# Reading mutations in a minibinder against a GntR-type HTH protein

The target, an HTH gntR-type domain-containing protein from Micromonosporaceae (possibly one domain of it): MPIEPHLDRVLRLIRENIAAGTWPPGHKLPTHRQLAEEYGVGMTTIRQAVLLLRTTGELNGHQGVGVFVPDKG

The starting minibinder, 94 residues long: GPSSPADLREWLALERQYLAWKARVLAEVAELEKRFRDDPAFIFAKLIVLEIFGELDGAFANGIRTGKFDLAEMRLLLADARREYREIIRPFEQ

Folding the sequences together gives this model.
């Protein structure tokens, strides 16, 4: 079951990894399952966060390949 | 490189099972939509379900395109998707 307060935290954590260069441009993110385990949240929360970040252009999704940090271009 | 013919056969069998499940889910969502079409929570839930299907459709297609049939990982993705669907839809079931 998705929980709205966890969504804000997941968004912040993902943005921090991008800003810190832990996930540089072109980097493939951990899977949704791995992120859910790492952040202590449900997979639906991860999907919500990734969907939002894709709509803002902060992440790129390639169906069946993965989720990536965009190249600056 | 391409995998064995047995791996391809298992991949396609797994995809058929997935497509059967997907069809059942879409029918369930269509029934719920009759009651919840204008509910913002349901609209968002449906978008997440469609996103899950897009990812799985892509994963099956990618196996064909690359010839790499990671059956163990595909089964994990499907198990996760089934669990996630149940969690997403539960608030709307009676």

The site on the target is mostly helical, comprising His32, Arg33, Met43, Thr44, Arg47, Gln48, Leu51, Leu52 and Arg54, along with loop residues Gln63 and Gly64. The binder faces it with helices 2 and 3.

All structures and outcomes here come from computation, not from measurement. Every mutation is in the binder, and each variant is made from and compared with the best design so far, called the reference.

## Ile88→Lys

Ile88, in helix 3, rests against target Thr44. What does a positive charge do here?

Prediction: Binding is expected to stay about the same. Lys88 keeps the contact and adds a salt bridge to target Glu4, which may be too exposed to water to contribute much. The starting design remains the reference.

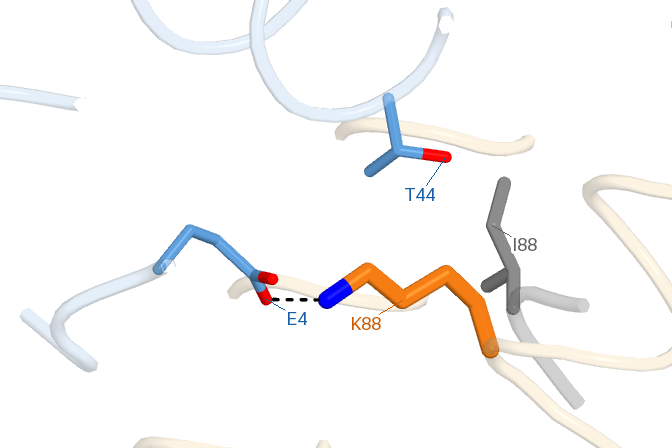
Ile88→Lys beside target Glu4 and Thr44, with the old side chain gray, the new one orange and target residues blue. Each close-up shows one of several predicted models, with close polar atoms joined by dashes; the discussion ignores those that don't recur across predictions.

## Glu51→Asp

Glu51, in helix 2, forms a salt bridge with target Arg54. Does shortening it by one carbon matter?

Prediction: Predicted binding is much stronger, and this variant becomes the reference. Asp51 pairs with both Arg47 and Arg54 of the target, while binder Glu87 gains a hydrogen bond to target Thr44. The shorter side chain probably holds its charge where both arginines can share it.

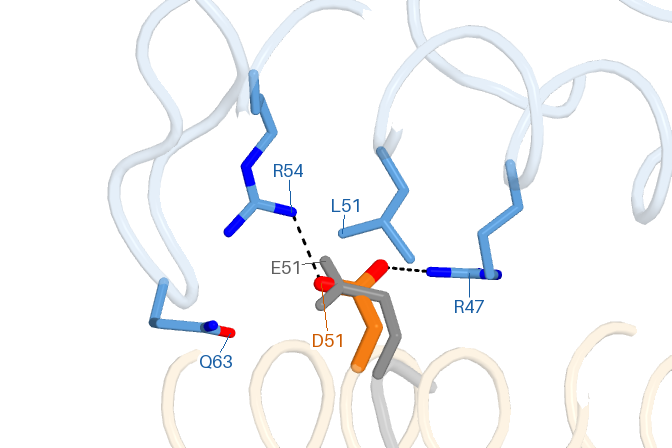
Glu51→Asp with target Arg47, Leu51, Arg54 and Gln63.

## Leu76→Tyr

Leu76, in helix 3, lies against target Arg33. How does an aromatic ring fare in its place?

Prediction: The mutation is expected to hurt. Tyr76 still meets target Arg33, and binder Glu84 gains a hydrogen bond to the backbone of target Thr44. However, binder Asp80 loses its salt bridge to that arginine, perhaps because the ring crowds the pair.

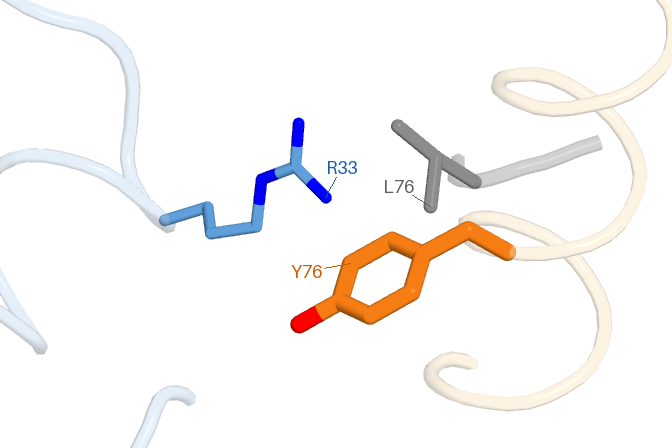
Leu76→Tyr beside target Arg33.

## Glu84→Ala + Ile88→Ala

In helix 3, Glu84 touches target Met43 and pairs with target Arg47, while Ile88 contacts target Thr44. What if both become alanine?

Prediction: Predicted binding is far weaker, and the binder cannot be placed reliably. Trimming both side chains probably removes too much of this helix's contact surface, though their separate shares are unknown.

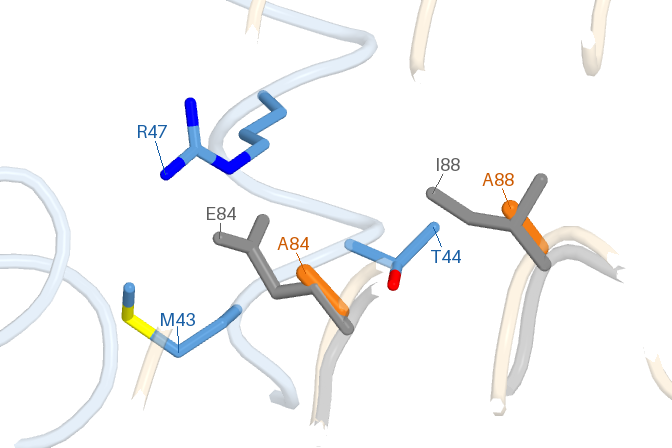
Glu84→Ala + Ile88→Ala with target Met43, Thr44 and Arg47.

## Asp80→Gln

Asp80, in helix 3, makes a salt bridge with target Arg33 and touches target Met43. What follows from a neutral amide?

Prediction: Predicted binding is reduced. Gln80 stays against the methionine but loses the salt bridge, suggesting that the negative charge matters here.

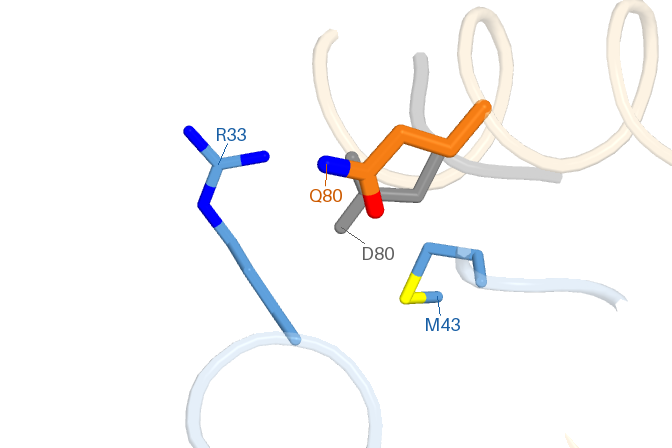
Asp80→Gln with target Arg33 and Met43.

## Leu77→Ser + Glu84→Gln

Leu77, in helix 3, has no lasting contact with the target. Glu84 touches target Met43 and forms a salt bridge with target Arg47. How does this pair of mutations fare?

Prediction: Together they are predicted to improve binding, and both enter the reference. Ser77 grazes target Arg33. Gln84 lies against target Met43 and Thr44 and hydrogen-bonds to target Arg47. A closer fit may outweigh the lost charge, but neither mutation can be credited alone.

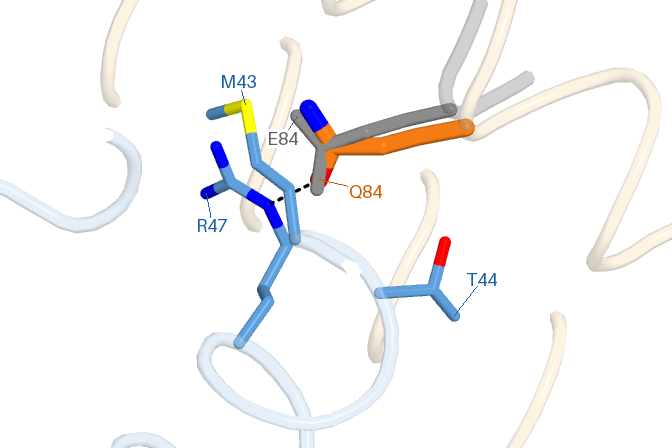
Glu84→Gln with target Met43, Thr44 and Arg47.

## Ile48→Glu

Ile48, in helix 2, sits among target Arg47, Gln48 and Leu51. What happens with an acid here?

Prediction: This is predicted to impair binding severely, leaving no dependable model of the complex. Despite the nearby arginine, glutamate probably sacrifices nonpolar packing and buries a charge.

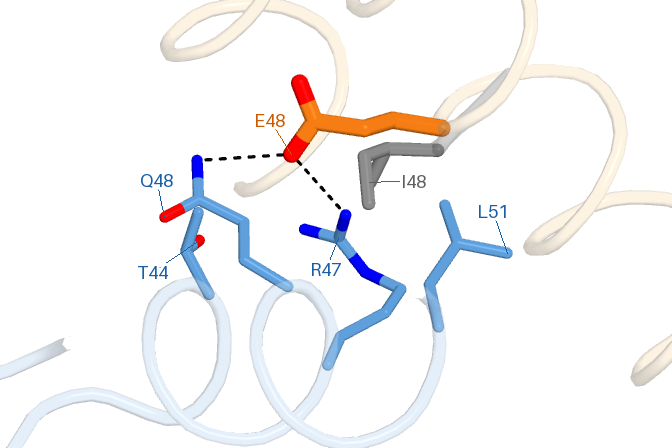
Ile48→Glu with target Thr44, Arg47, Gln48 and Leu51.

## Glu87→Phe

Glu87, in helix 3, hydrogen-bonds to target Thr44. How does a large nonpolar side chain compare?

Prediction: Predicted binding is weaker. Phe87 leans on target Glu4 and Thr44, but the hydrogen bond is gone. The ring seems a poor partner for these polar residues.

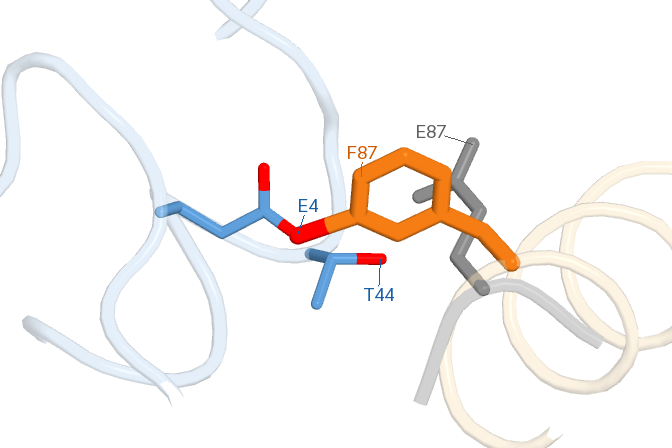
Glu87→Phe beside target Glu4 and Thr44.

## Glu55→Tyr + Gln84→His

Glu55, in helix 2, forms a salt bridge with target Arg47. Gln84 hydrogen-bonds to the same arginine and touches target Met43 and Thr44. What do two rings do here?

Prediction: They are expected to hurt greatly, and the binder's placement becomes uncertain. Replacing two partners of one arginine is a plausible cause, although the effects cannot be separated.

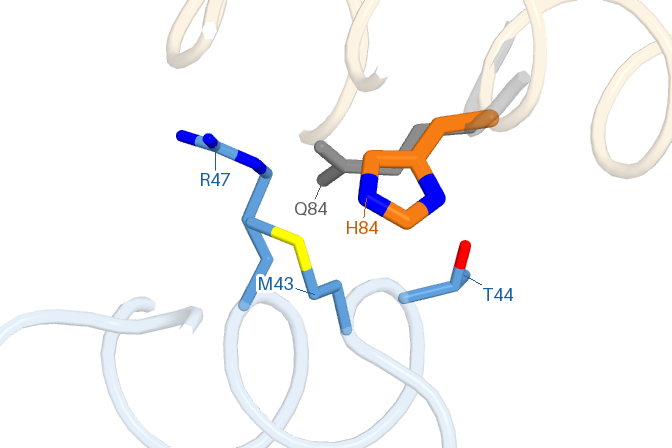
Gln84→His with target Met43, Thr44 and Arg47, the variant overlaid on the reference's pose.

## Phe69→Ala

Phe69 lies in a binder loop and makes no consistent contact with the target. Does removing its ring matter?

Prediction: Predicted binding is essentially unchanged, so the reference stands. Ala69 likewise has no regular partner, which probably explains the tolerance. Binder Asn62 gains a hydrogen bond to the backbone of target Gly64, without evident benefit.

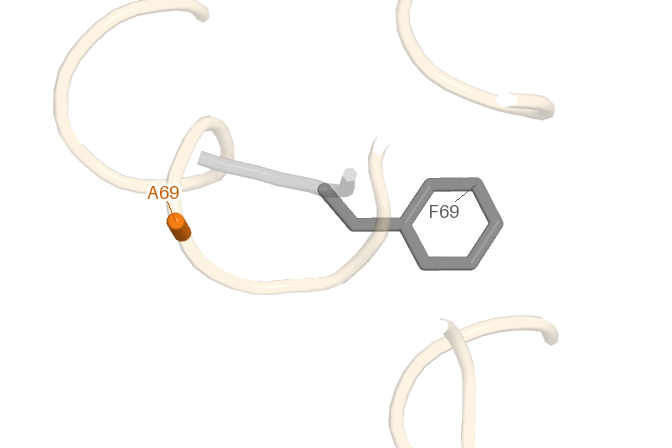
Phe69→Ala, with the old binder overlaid on the new pose and no target residue near enough to draw.

## Glu55→Asp

Glu55 pairs its charge with target Arg47. What is the effect of a shorter acid?

Prediction: The mutation is predicted to boost binding and joins the reference. Asp55 makes the same salt bridge, so the contacts alone do not explain the gain. A shorter side chain may lose less freedom on binding.

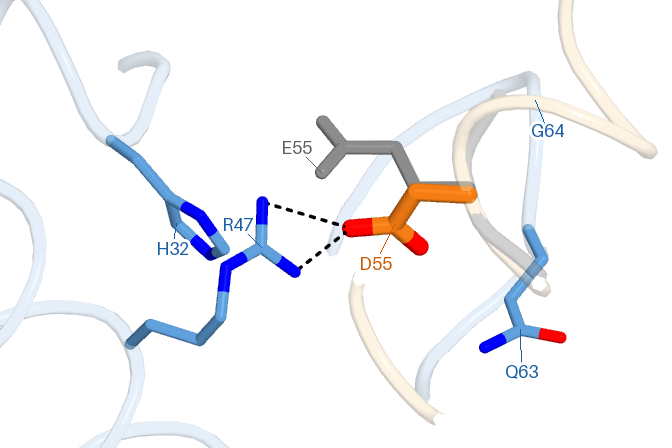
Glu55→Asp with target His32, Arg47, Gln63 and Gly64.

## Glu73→Gly + Asp80→Arg

Glu73 and Asp80, in helix 3, both form salt bridges with target Arg33, and Asp80 also touches target Met43. How do glycine and arginine compare?

Prediction: Predicted binding is sharply reduced, with no trustworthy arrangement of the two proteins. Both acids are gone, Arg80 may repel the target's arginine, and glycine may loosen the helix. Any of these could contribute.

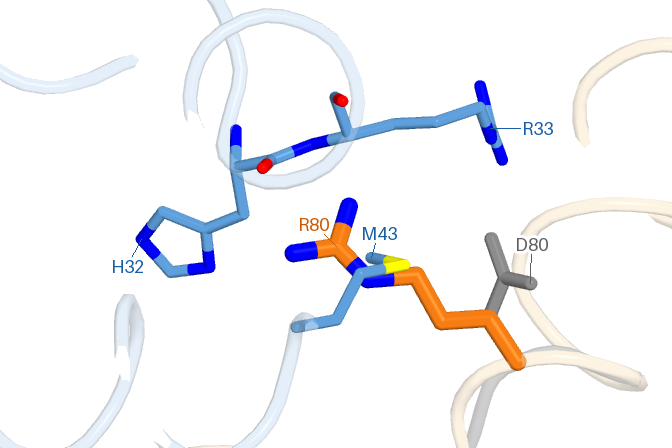
Asp80→Arg with target His32, Arg33 and Met43, the variant overlaid on the reference's pose.

## Phe44→Tyr

Phe44, in helix 2, rests on target Gln48 and Leu52. What does an added hydroxyl do?

Prediction: Predicted binding is about level, and the reference keeps Phe44. Tyr44 retains only the glutamine contact, while binder Asp55 gains a hydrogen bond to target Gln63. The loss and gain may offset each other.

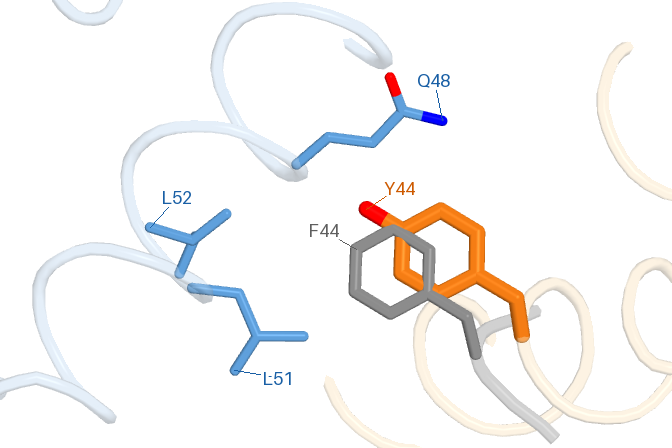
Phe44→Tyr with target Gln48, Leu51 and Leu52.

## Asp55→Gln

Asp55 holds a salt bridge with target Arg47. How does a longer, neutral side chain fare?

Prediction: Predicted binding is much weaker. Gln55 only brushes target Arg47, Arg54, His62, Gln63 and Gly64, and binder Gln84 loses contact with target Met43. Glancing contacts apparently cannot replace a well-placed charge pair.

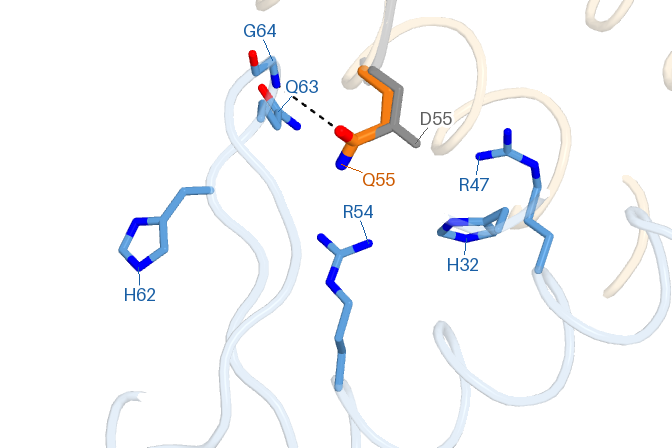
Asp55→Gln with target His32, Arg47, Arg54, His62, Gln63 and Gly64.

## Asp55→Thr

Threonine is polar and closer to aspartate in size. What happens when it replaces Asp55, a salt-bridge partner of target Arg47?

Prediction: The swap is predicted to diminish binding greatly. Thr55 hydrogen-bonds to the arginine but offers no charge. Together with the glutamine variant, this suggests that position 55 needs an acid.

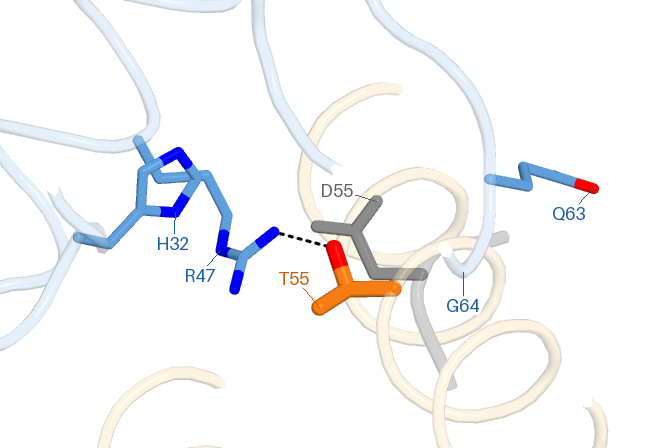
Asp55→Thr with target His32, Arg47, Gln63 and Gly64.

## Leu47→Gly

Binder Leu47, in helix 2, only skims target Leu51. What if its side chain is removed?

Prediction: The mutation is expected to hurt. Gly47 keeps the faint contact, and binder Asp51 now also rests against target Leu51. These contacts do not account for the decline, but glycine may destabilize the helix.

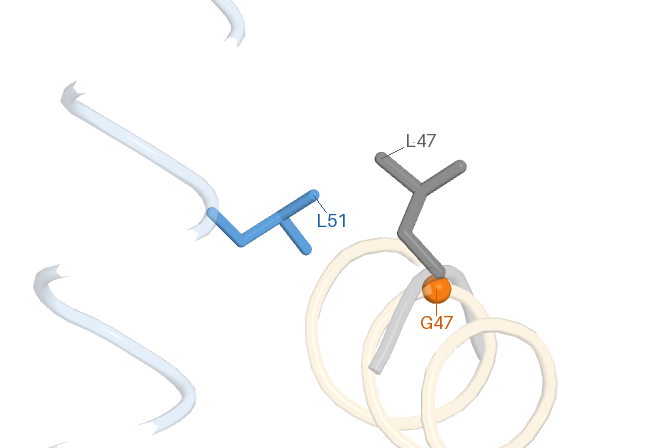
Leu47→Gly beside target Leu51.

## Asp51→Gln

In the current reference, binder Asp51 forms salt bridges with target Arg47 and Arg54 and a hydrogen bond with target Gln63. How does glutamine compare?

Prediction: Predicted binding is greatly reduced. Gln51 makes just a hydrogen bond to target Arg47. Elsewhere, binder Phe44 gains contact with target Leu51, and binder Gln84 parts from target Thr44. Losing the charge shared by the arginines is the likely cause.

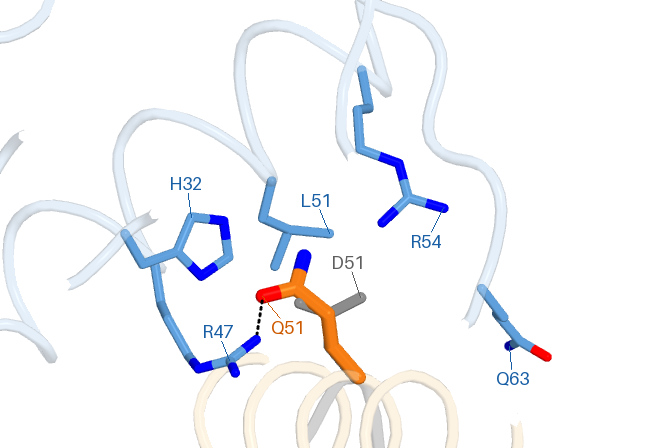
Asp51→Gln with target His32, Arg47, Leu51, Arg54 and Gln63.

## Ile52→Lys

Ile52, in helix 2, lies against target Arg47. What does lysine do in this position?

Prediction: It is predicted to impair binding heavily, and no reliable complex emerges. Lysine probably gives up a snug nonpolar contact while bringing a like charge beside the arginine.

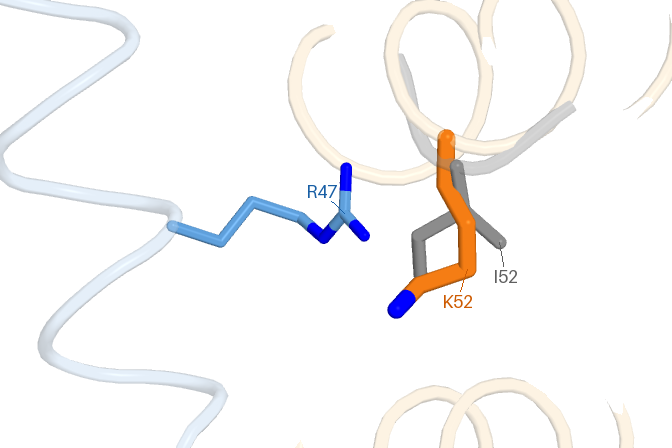
Ile52→Lys with target Arg47, the variant overlaid on the reference's pose.

## Asp55→Pro + Gln84→Ala

Asp55 forms a salt bridge with target Arg47. Gln84 hydrogen-bonds to that arginine and touches target Met43 and Thr44. What follows from proline and alanine?

Prediction: Predicted binding is far weaker, with the binder's position unresolved. Neither new side chain can make those polar bonds, and proline may distort helix 2. How much each mutation costs is unknown.

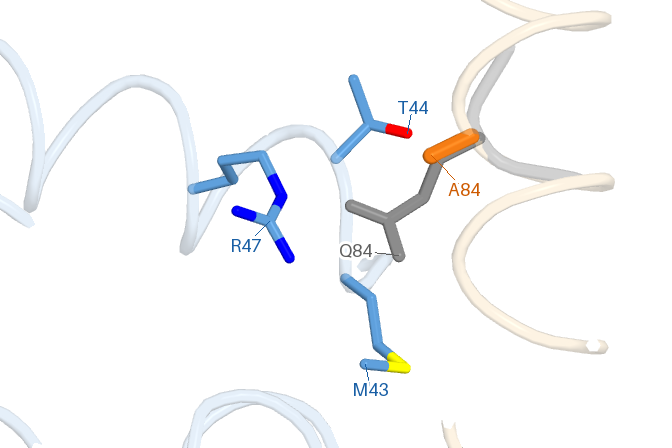
Gln84→Ala with target Met43, Thr44 and Arg47, the variant overlaid on the reference's pose.

## The resulting design

The best design carries Glu51→Asp + Glu55→Asp + Leu77→Ser + Glu84→Gln. Its predicted binding is much stronger than that of the starting design, and its interface is modelled with confidence.

Its sequence: GPSSPADLREWLALERQYLAWKARVLAEVAELEKRFRDDPAFIFAKLIVLDIFGDLDGAFANGIRTGKFDLAEMRLSLADARRQYREIIRPFEQ

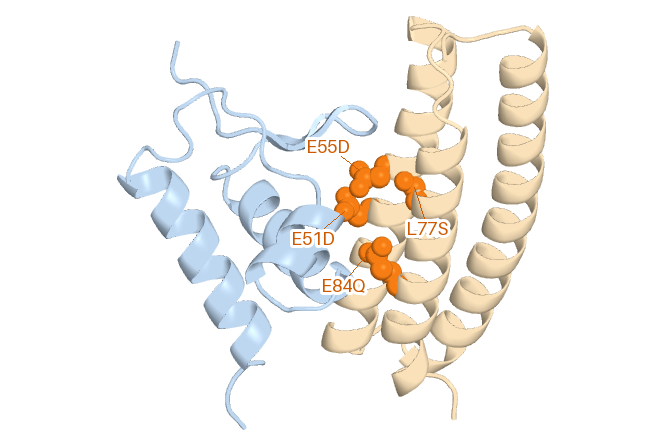
The whole final complex, with the target pale blue, the binder pale orange and the side chains that differ from the start as orange spheres.

## What this target wants from a binder

Above all, the predictions favor short acids on helix 2: Asp51 pairing with target Arg47 and Arg54, and Asp55 with target Arg47. Aspartate outperforms glutamate at both positions, and the neutral replacements tried fare far worse than aspartate. Beside them, the predictions favor nonpolar side chains, with Ile48 against target Arg47, Gln48 and Leu51, and Ile52 against the same arginine. Binder position 44 accepts phenylalanine or tyrosine.

On helix 3, they favor an acid at position 80 facing target Arg33, which binder Glu73 also engages, and a hydrogen-bonding side chain such as Glu87 facing target Thr44. Binder Gln84 fits against target Met43, Thr44 and Arg47, although its predicted benefit is seen only together with Ser77. Binder position 88 tolerates isoleucine or lysine.

The predictions argue against an acid at binder position 48, a positive charge at 52, aromatic rings at 76 or 87, glycine at 47, and trimming 84 and 88 together. New contacts alone are a poor guide, especially when they come at the expense of the salt bridges made by Asp51, Asp55 or Asp80.